Antibody mutations against a zinc finger protein

Target zinc finger protein: MSGIVVVYELDRPAAAHTSPPGPSGAERLPRRVHAVPTAPGRPDAAGPRTLCGKDTFAMEPARWTPSEHAGAPWYPAEYASVVCPECDAVMEV

Starting antibody Fv: VH: QVQLQESGPGLVKPSETLSLTCTVSGFSVSRSDWHWVRQAPGKGLEWLGVIFSDGSTHYNTPFTSRLTISVDTSKNQFSLKLSSVTAADTAVYYCARNHSYALDHWGQGTLVTVSS VL: EIVLTQSPDFQSVTPKEKVTITCRASQSVFKVLHWYQQKPDQSPKLLIKHNKELQSGIPSRFSGSGSGTDFTLTINSLEAEDAATYYCQQFVNGTLTFGQGTKLEIK

Here is the predicted structure of the unmutated complex.
């Protein structure tokens, strides 16, 4: 059962620079992965606060969902090293 | 050091609007999320709603048409208005701070009686 | 809405005994379940956050266990001051709910 969305704290703020998109344009990478209860009344949207208490406004919702990957960890495996330990403890890994 | 204190009239007439204020000290009201909870005499706890730090609100289903929660950052307060009250709204009203989806600080509570 | 059902509603207990109170959720709340103590004429007090995180100033005789839908609050060696009503609470699925409460009295 989902009621949880995955969000990323990214490794740098969104650039104000509006350079043309390049084929190798640097994508911001997750520096921390959080679990977030869904927004009130919007079961597929991230709520305003992570389980560890952080504001989600500047975080990026993951295209990965725990409900689509039953039997796996609540987060994408490629980001295991940057999972928020407080969120992980609550999500019962 | 975070302290919450409810204030407002203890007696409200039926059909009128119940209005309460929670004064927050030791912490900025703009840096957290805040709840209202009530408890009818001899009954359990009933959640009314929350206001998040981004100003968005969410209310318990029975109250969506009657409840307004708002914040006044200049006074470090948040408030509740409940319109069209009846005797069923008689309760002790608590304000509380959200921390990680738990309510870690509570006001002392204030009894509001709805009576003719 | 996630319904939390506590058991028992009431229990008369002897000091120094072990007491358990259960909370069953109508659907999984993972470990995002919290316990409160409310003494007569007082506001509720958070005892345990996220199932087992004991709050500052709360005696170590209180503990929480479980996950998903079935949770237990345990008081090891009950003290007279523990006479109170206990509530579980969740806020995972957009609406905050409390259990109906469990009242403990001292024999």
């Amino acid at each position: 059962m989902s009621g949880i969305v995955v969000v990323y704290e990214l490794d740098r703020p969104a650039a104000a620079h509006t350079s043309p998109p390049g084929p190798s344009g640097a994508e911001r990478l997750p520096r921390r992965v959080h679990a977030v209860p869904t927004a009130p009344g919007r079961p597929d949207a991230a709520g305003p606060r992570t389980l560890c208490g952080k504001d989600t406004f500047a975080m990026e919702p993951a295209r990965w969902t725990p409900s689509e990957h039953a039997g796996a960890p609540w987060y994408p495996a490629e980001y295991a090293s940057v999972v928020c330990p407080e969120c992980d403890a609550v999500m019962e890994v | 050091q975070v302290q919450l204190q409810e204030s407002g009239p203890g007696l409200v007439k039926p059909s009128e609007t119940l209005s309460l204020t929670c004064t927050v000290s030791g912490f900025s009201v703009s840096r957290s999320d805040w709840h209202w909870v009530r408890q009818a005499p001899g009954k359990g706890l009933e959640w009314l709603g929350v206001i998040f730090s981004d100003g968005s609100t969410h209310y318990n289903t029975p109250f969506t048409s009657r409840l307004t929660i708002s914040v006044d950052t200049s006074k470090n307060q948040f408030s509740l208005k409940l319109s069209s009250v009846t005797a069923a709204d008689t309760a002790v009203y608590y304000c509380a701070r959200n921390h990680s989806y738990a309510l870690d600080h509570w006001g002392q509570g204030t009894l509001v009686t709805v009576s003719s | 809405e996630i319904v939390l059902t506590q058991s028992p509603d009431f229990q008369s207990v002897t000091p120094k005994e072990k007491v358990t109170i259960t909370c069953r959720a109508s659907q999984s709340v993972f470990k995002v379940l919290h316990w409160y103590q409310q003494k007569p004429d007082q506001s509720p007090k958070l005892l345990i956050k996220h199932n087992k995180e004991l709050q500052s100033g709360i005696p170590s005789r209180f503990s929480g266990s479980g996950s998903g839908t079935d949770f237990t609050l345990t008081i090891n060696s009950l003290e007279a001051e523990d006479a109170a009503t206990y509530y579980c609470q969740q806020f995972v699925n957009g609406t905050l709910t409390f259990g109906q409460g469990t009242k403990l009295e001292i024999k």

Binder residues carry H: (heavy chain) or L: (light chain), and target residues have no prefix. Numbering is sequential along each chain.

The heavy chain meets the target around P37, P40 and the P48–L51 loop, while the light chain covers I4, helical V90 and M91, and neighbouring E92. All structures and binding outcomes here are computed, not measured. Each step mutates the parent sequence, the best design so far, and is carried forward only where stated.

Problem: Do H:Y101W and L:K31N push predicted affinity up or down?

Solution: Down. In the parent, H:Y101 lies against P37, R49 and L51, and L:K31 against V90 and E92. The variant cannot be placed reliably, and this step alone cannot separate the mutations.

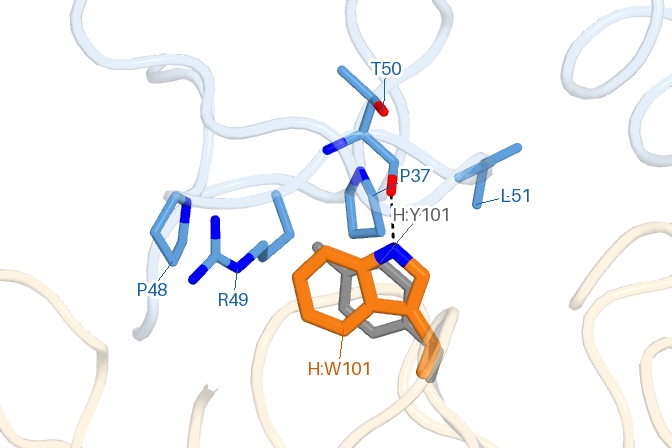
H:Y101W near P37, R49 and L51, with the old side chain gray, the new one orange and target residues blue. These views use one predicted model apiece and draw its polar contacts as dashes; the discussion ignores those that don't recur across predictions.

Problem: Tighter or looser predicted binding after H:H58N?

Solution: Looser. The histidine rests on P40. Losing that ring-to-ring contact may matter in this parent, but there is no dependable model of the variant to check.

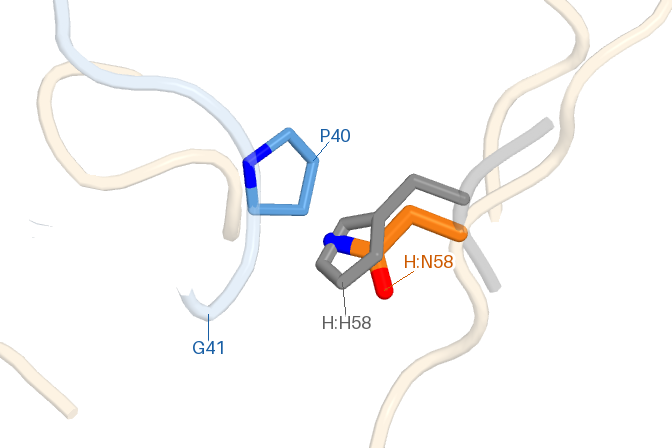
H:H58N beside P40 and G41.

Problem: Is modelled binding gained or reduced with H:H58N and L:K31S?

Solution: Greatly reduced. No convincing complex emerges. The drop exceeds that of H:H58N alone, suggesting that serine cannot replace lysine's long chain against V90 and E92.

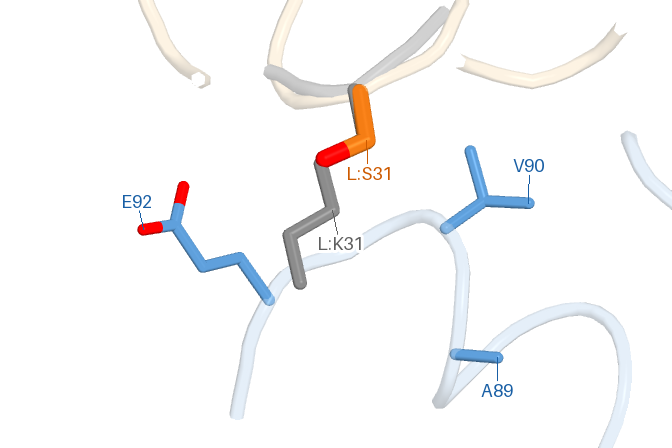
L:K31S near V90 and E92, overlaid on the parent's pose.

Problem: Would H:Y101W alone strengthen the predicted grip?

Solution: No, it stays roughly where it was. Tryptophan still covers P37, R49 and L51, while the hydrogen bond shifts from R49's backbone to T50's, and L:V92 gains contact with I4. This points to L:K31N as the likelier liability in the first step.

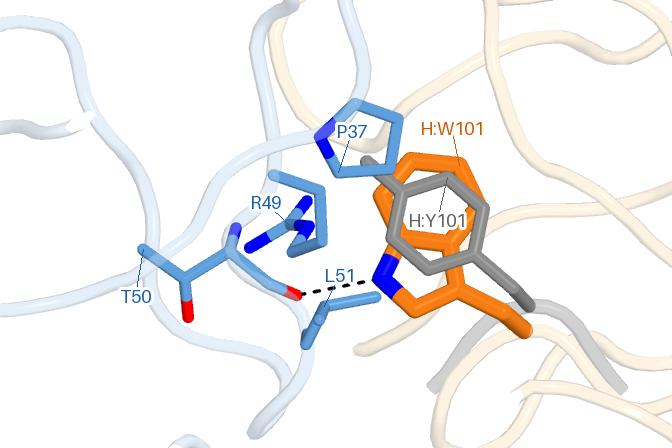
H:Y101W among P37, R49, T50 and L51.

Problem: Give a verdict on L:N93Y: tighter, looser, or the same predicted binding?

Solution: Tighter. Asparagine only grazes G3 and T38, whereas tyrosine settles against S2 and G3, probably burying more of the target's N-terminus. This becomes the parent sequence.

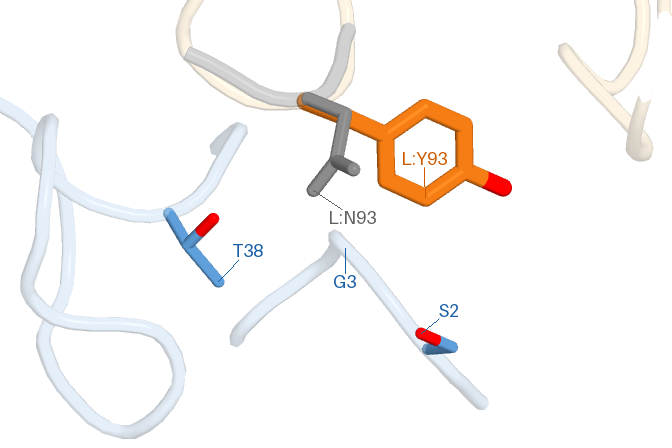
L:N93Y near S2, G3 and T38.

Problem: Does expected affinity rise or fall with H:S53D and L:K31W?

Solution: It falls sharply. The serine hydrogen-bonds to R49, which aspartate might also suit, while tryptophan could crowd the helix around V90. With the variant's placement uncertain, neither mutation can be singled out.

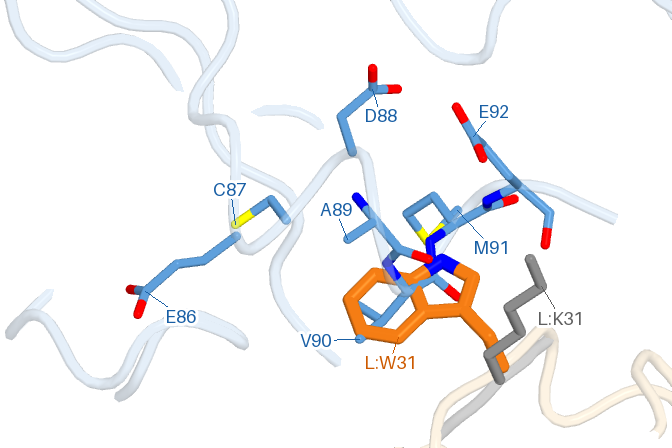
L:K31W near A89, V90 and E92, overlaid on the parent's pose.

Problem: Tighter or looser modelled binding after L:F30G?

Solution: Much looser. Glycine removes the ring that covers I4 and M91, and no trustworthy complex remains. That hydrophobic patch appears to be an anchor.

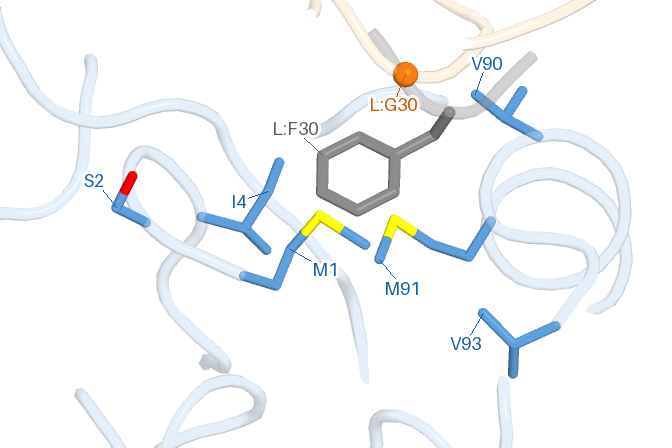
L:F30G near I4, M91 and V93.

Problem: Is predicted binding gained or reduced with H:Y101V?

Solution: Greatly reduced. The arrangement becomes uncertain. Since tryptophan is tolerated, spanning P37, R49 and L51 probably takes a large ring, and valine's side chain also cannot hydrogen-bond to the target backbone.

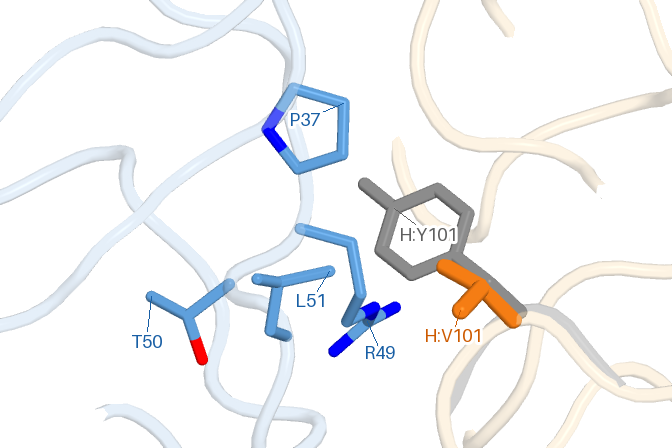
H:Y101V near P37, R49 and L51, overlaid on the parent's pose.

Problem: Would H:F52L strengthen the modelled grip?

Solution: No, it is about unchanged. Leucine keeps the nonpolar contact with P48. Elsewhere, L:F91 gains P40 and L:V92 gains G3, perhaps offsetting the contact H:Y101 loses with L51.

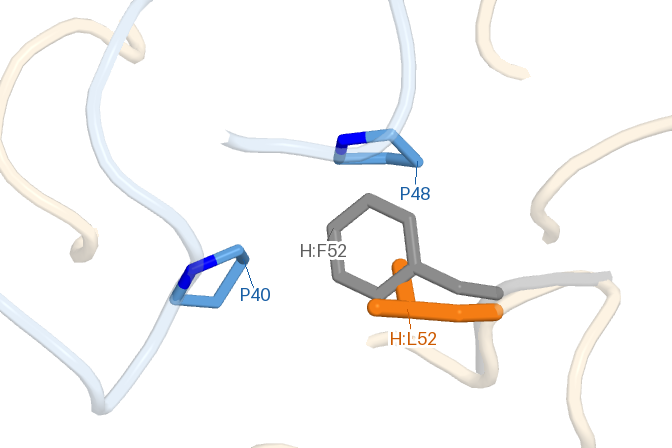
H:F52L beside P40 and P48, with the parent overlaid on the new pose.

Problem: Give a verdict on L:K31E with L:Y93R: tighter, looser, or the same computed binding?

Solution: Far looser. Glutamate may repel E92, and arginine replaces the ring lying on S2 and G3. Either could contribute, and no reliable structure distinguishes them.

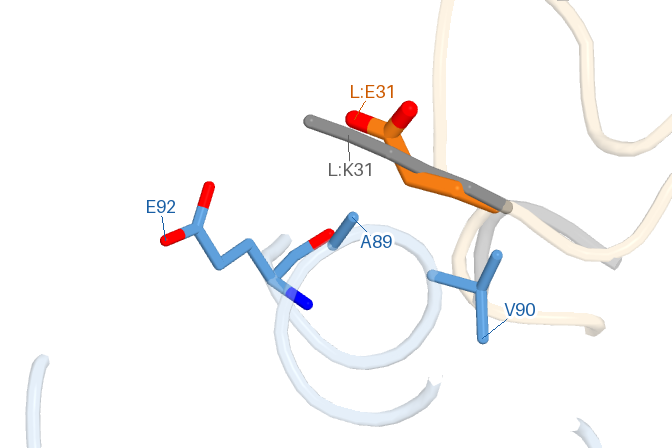
L:K31E near V90 and E92, overlaid on the parent's pose.

Problem: Does L:V92A push predicted affinity up or down?

Solution: Far down. Valine only brushes G3 and I4, yet trimming it leaves the binder without a clear placement. Those light contacts do not explain so large a loss.

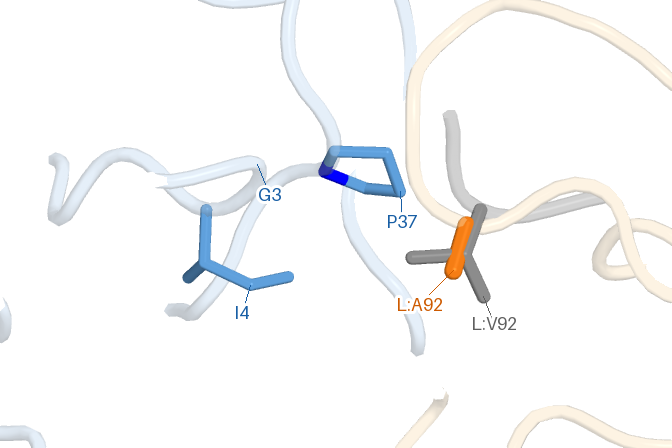
L:V92A near G3, I4 and P37.

Problem: Tighter or looser expected binding after L:K31F and L:Y93S?

Solution: Much looser. The pair removes both the positive charge near E92 and the tyrosine against S2 and G3. The resulting model is too uncertain to apportion blame.

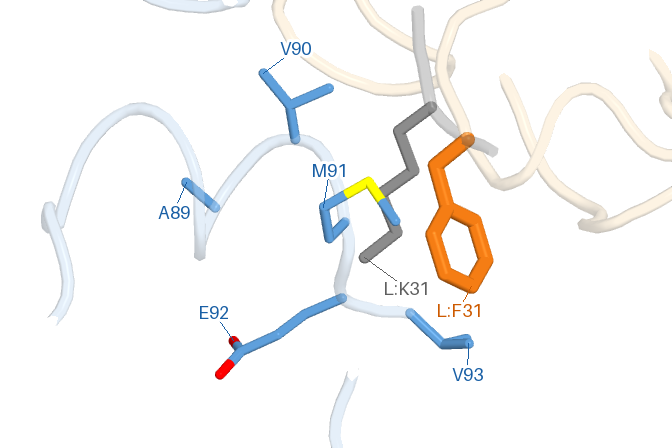
L:K31F near V90, M91 and E92.

Problem: Is computed binding gained or reduced with H:D54S and L:V92K?

Solution: Greatly reduced. The aspartate skims P48, and the valine G3 and I4. A charge beside hydrophobic I4 may be costly, but that is a guess, given paired mutations and no dependable structure.

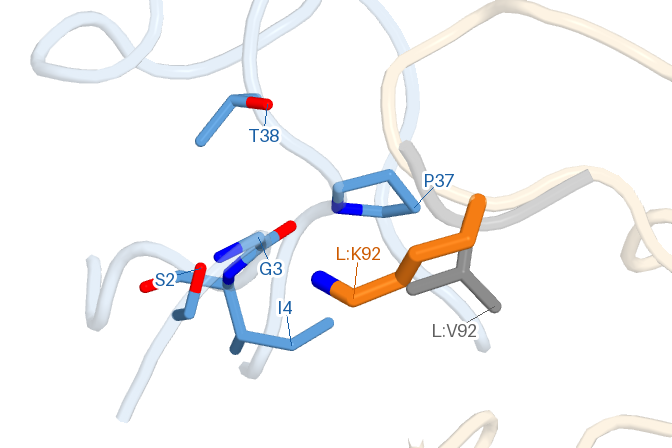
L:V92K near G3, I4 and P37, overlaid on the parent's pose.

Problem: Would H:S53K with L:Y93N strengthen the predicted grip?

Solution: No, it weakens it greatly. Lysine forms a salt bridge with D55, but replaces serine's hydrogen bond to R49 with a nearby like charge, which is probably repulsive. L:Y93N also gives up the favorable packing on S2 and G3.

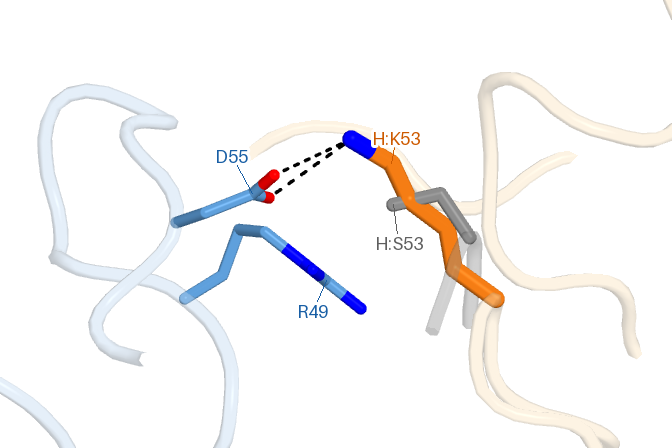
H:S53K beside R49 and D55.

Problem: Give a verdict on H:D54N with L:Y93G: tighter, looser, or the same predicted binding?

Solution: Tighter. Glycine trades tyrosine's packing for a backbone-to-backbone hydrogen bond with G3, perhaps because its flexibility lets the loop approach more closely. L:V92 now presses on G3, and L:S28 and L:F30 reach E68. H:N54, like the aspartate, hardly meets P48, though its contribution cannot be excluded. Both mutations enter the parent sequence.

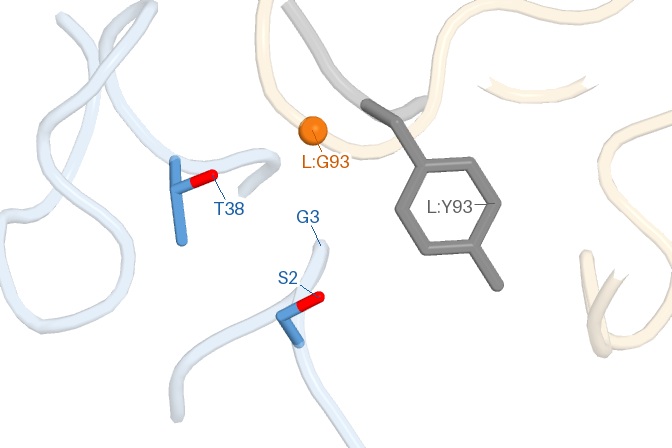
L:Y93G near S2, G3 and T38.

Problem: Do H:S56I and L:F30H move modelled affinity up or down?

Solution: Far down. Phenylalanine here reaches I4, P66, E68, M91 and V93, while the more polar histidine keeps only M91. The backbone bonds from L:G93 to G3 and L:G94 to T38 vanish too. H:I56 remains marginal at P48, so L:F30H seems the likelier cause.

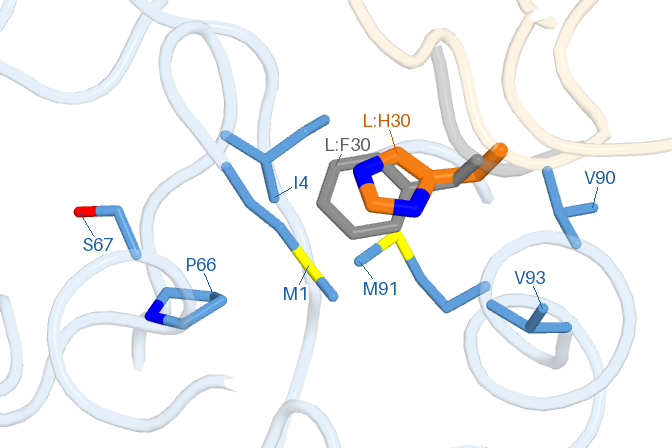
L:F30H near I4, P66, M91 and V93.

Problem: Tighter or looser predicted binding after H:H58N and H:S100Q?

Solution: Tighter. In this parent H:S100 scarcely reaches L51, whereas the longer glutamine lies against C52 and hydrogen-bonds to its backbone. H:N58 retains contact with P40. Glutamine plausibly drives the gain, since H:H58N alone is unfavorable, albeit in an earlier parent. Both are carried forward.

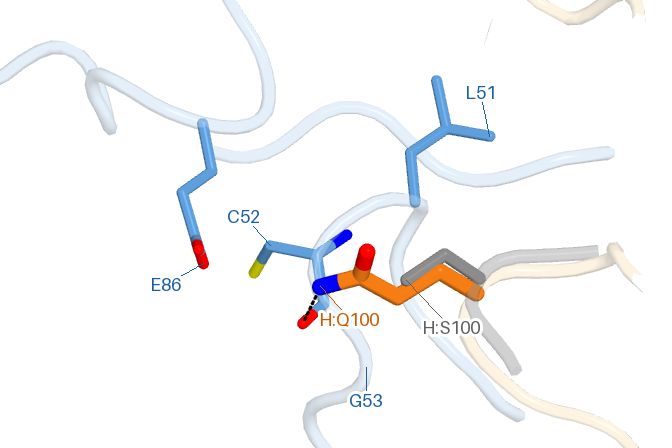
H:S100Q near L51, C52 and G53.

Problem: Is expected binding gained or reduced with H:F52L and L:F30V?

Solution: Greatly reduced. The parent's H:F52 covers P48 and R49, and L:F30 covers S2, I4, M91 and V93. The variant has no settled placement. With H:F52L tolerated earlier, suspicion falls on losing the L:F30 ring.

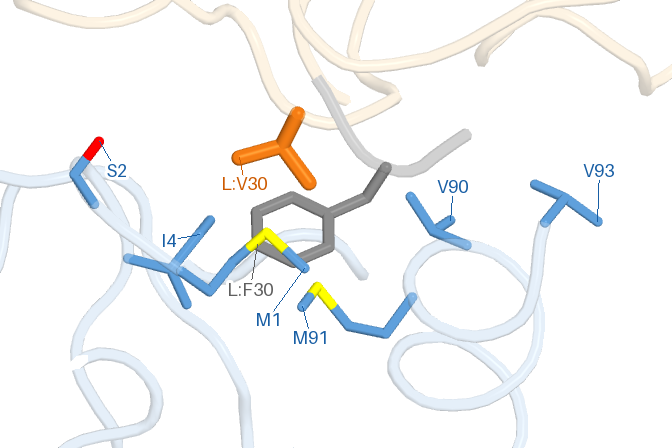
L:F30V near S2, I4, M91 and V93.

The best design carries H:D54N, H:H58N, H:S100Q and L:N93G relative to the start. It is predicted to bind far better, through a confidently modelled interface.

Its sequence: VH: QVQLQESGPGLVKPSETLSLTCTVSGFSVSRSDWHWVRQAPGKGLEWLGVIFSNGSTNYNTPFTSRLTISVDTSKNQFSLKLSSVTAADTAVYYCARNHQYALDHWGQGTLVTVSS VL: EIVLTQSPDFQSVTPKEKVTITCRASQSVFKVLHWYQQKPDQSPKLLIKHNKELQSGIPSRFSGSGSGTDFTLTINSLEAEDAATYYCQQFVGGTLTFGQGTKLEIK

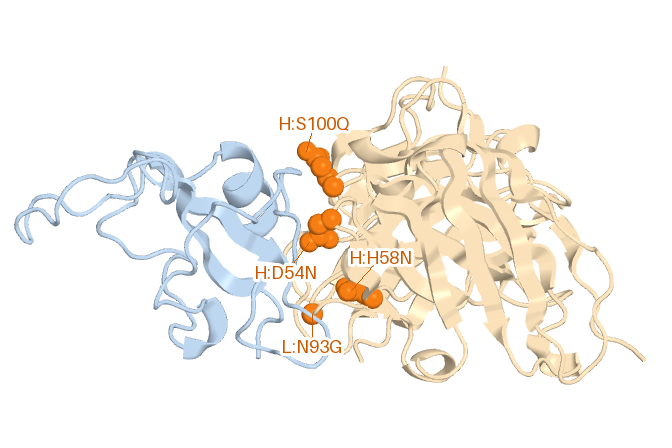
The final complex, with the target pale blue, the binder pale orange and side chains that differ from the start as orange spheres.

The predictions favor two aromatic anchors: L:F30 on the hydrophobic patch of I4, M91 and V93, and H:Y101, or tryptophan, across P37, R49 and L51. Around R49, they favor a salt bridge from H:D33, a hydrogen bond from small, polar H:S53, and nonpolar H:F52 or leucine on neighbouring P48. At V90 they favor keeping L:K31, though its replacements all come paired with other mutations.

Exposed target backbone also appears to reward hydrogen bonds, from long, polar H:Q100 at C52 and from L:G93 and L:G94 at G3 and T38, with L:V92 alongside. The predictions argue against shrinking either anchor or L:V92 and, more tentatively, against placing positive charge beside R49 or negative charge beside E92.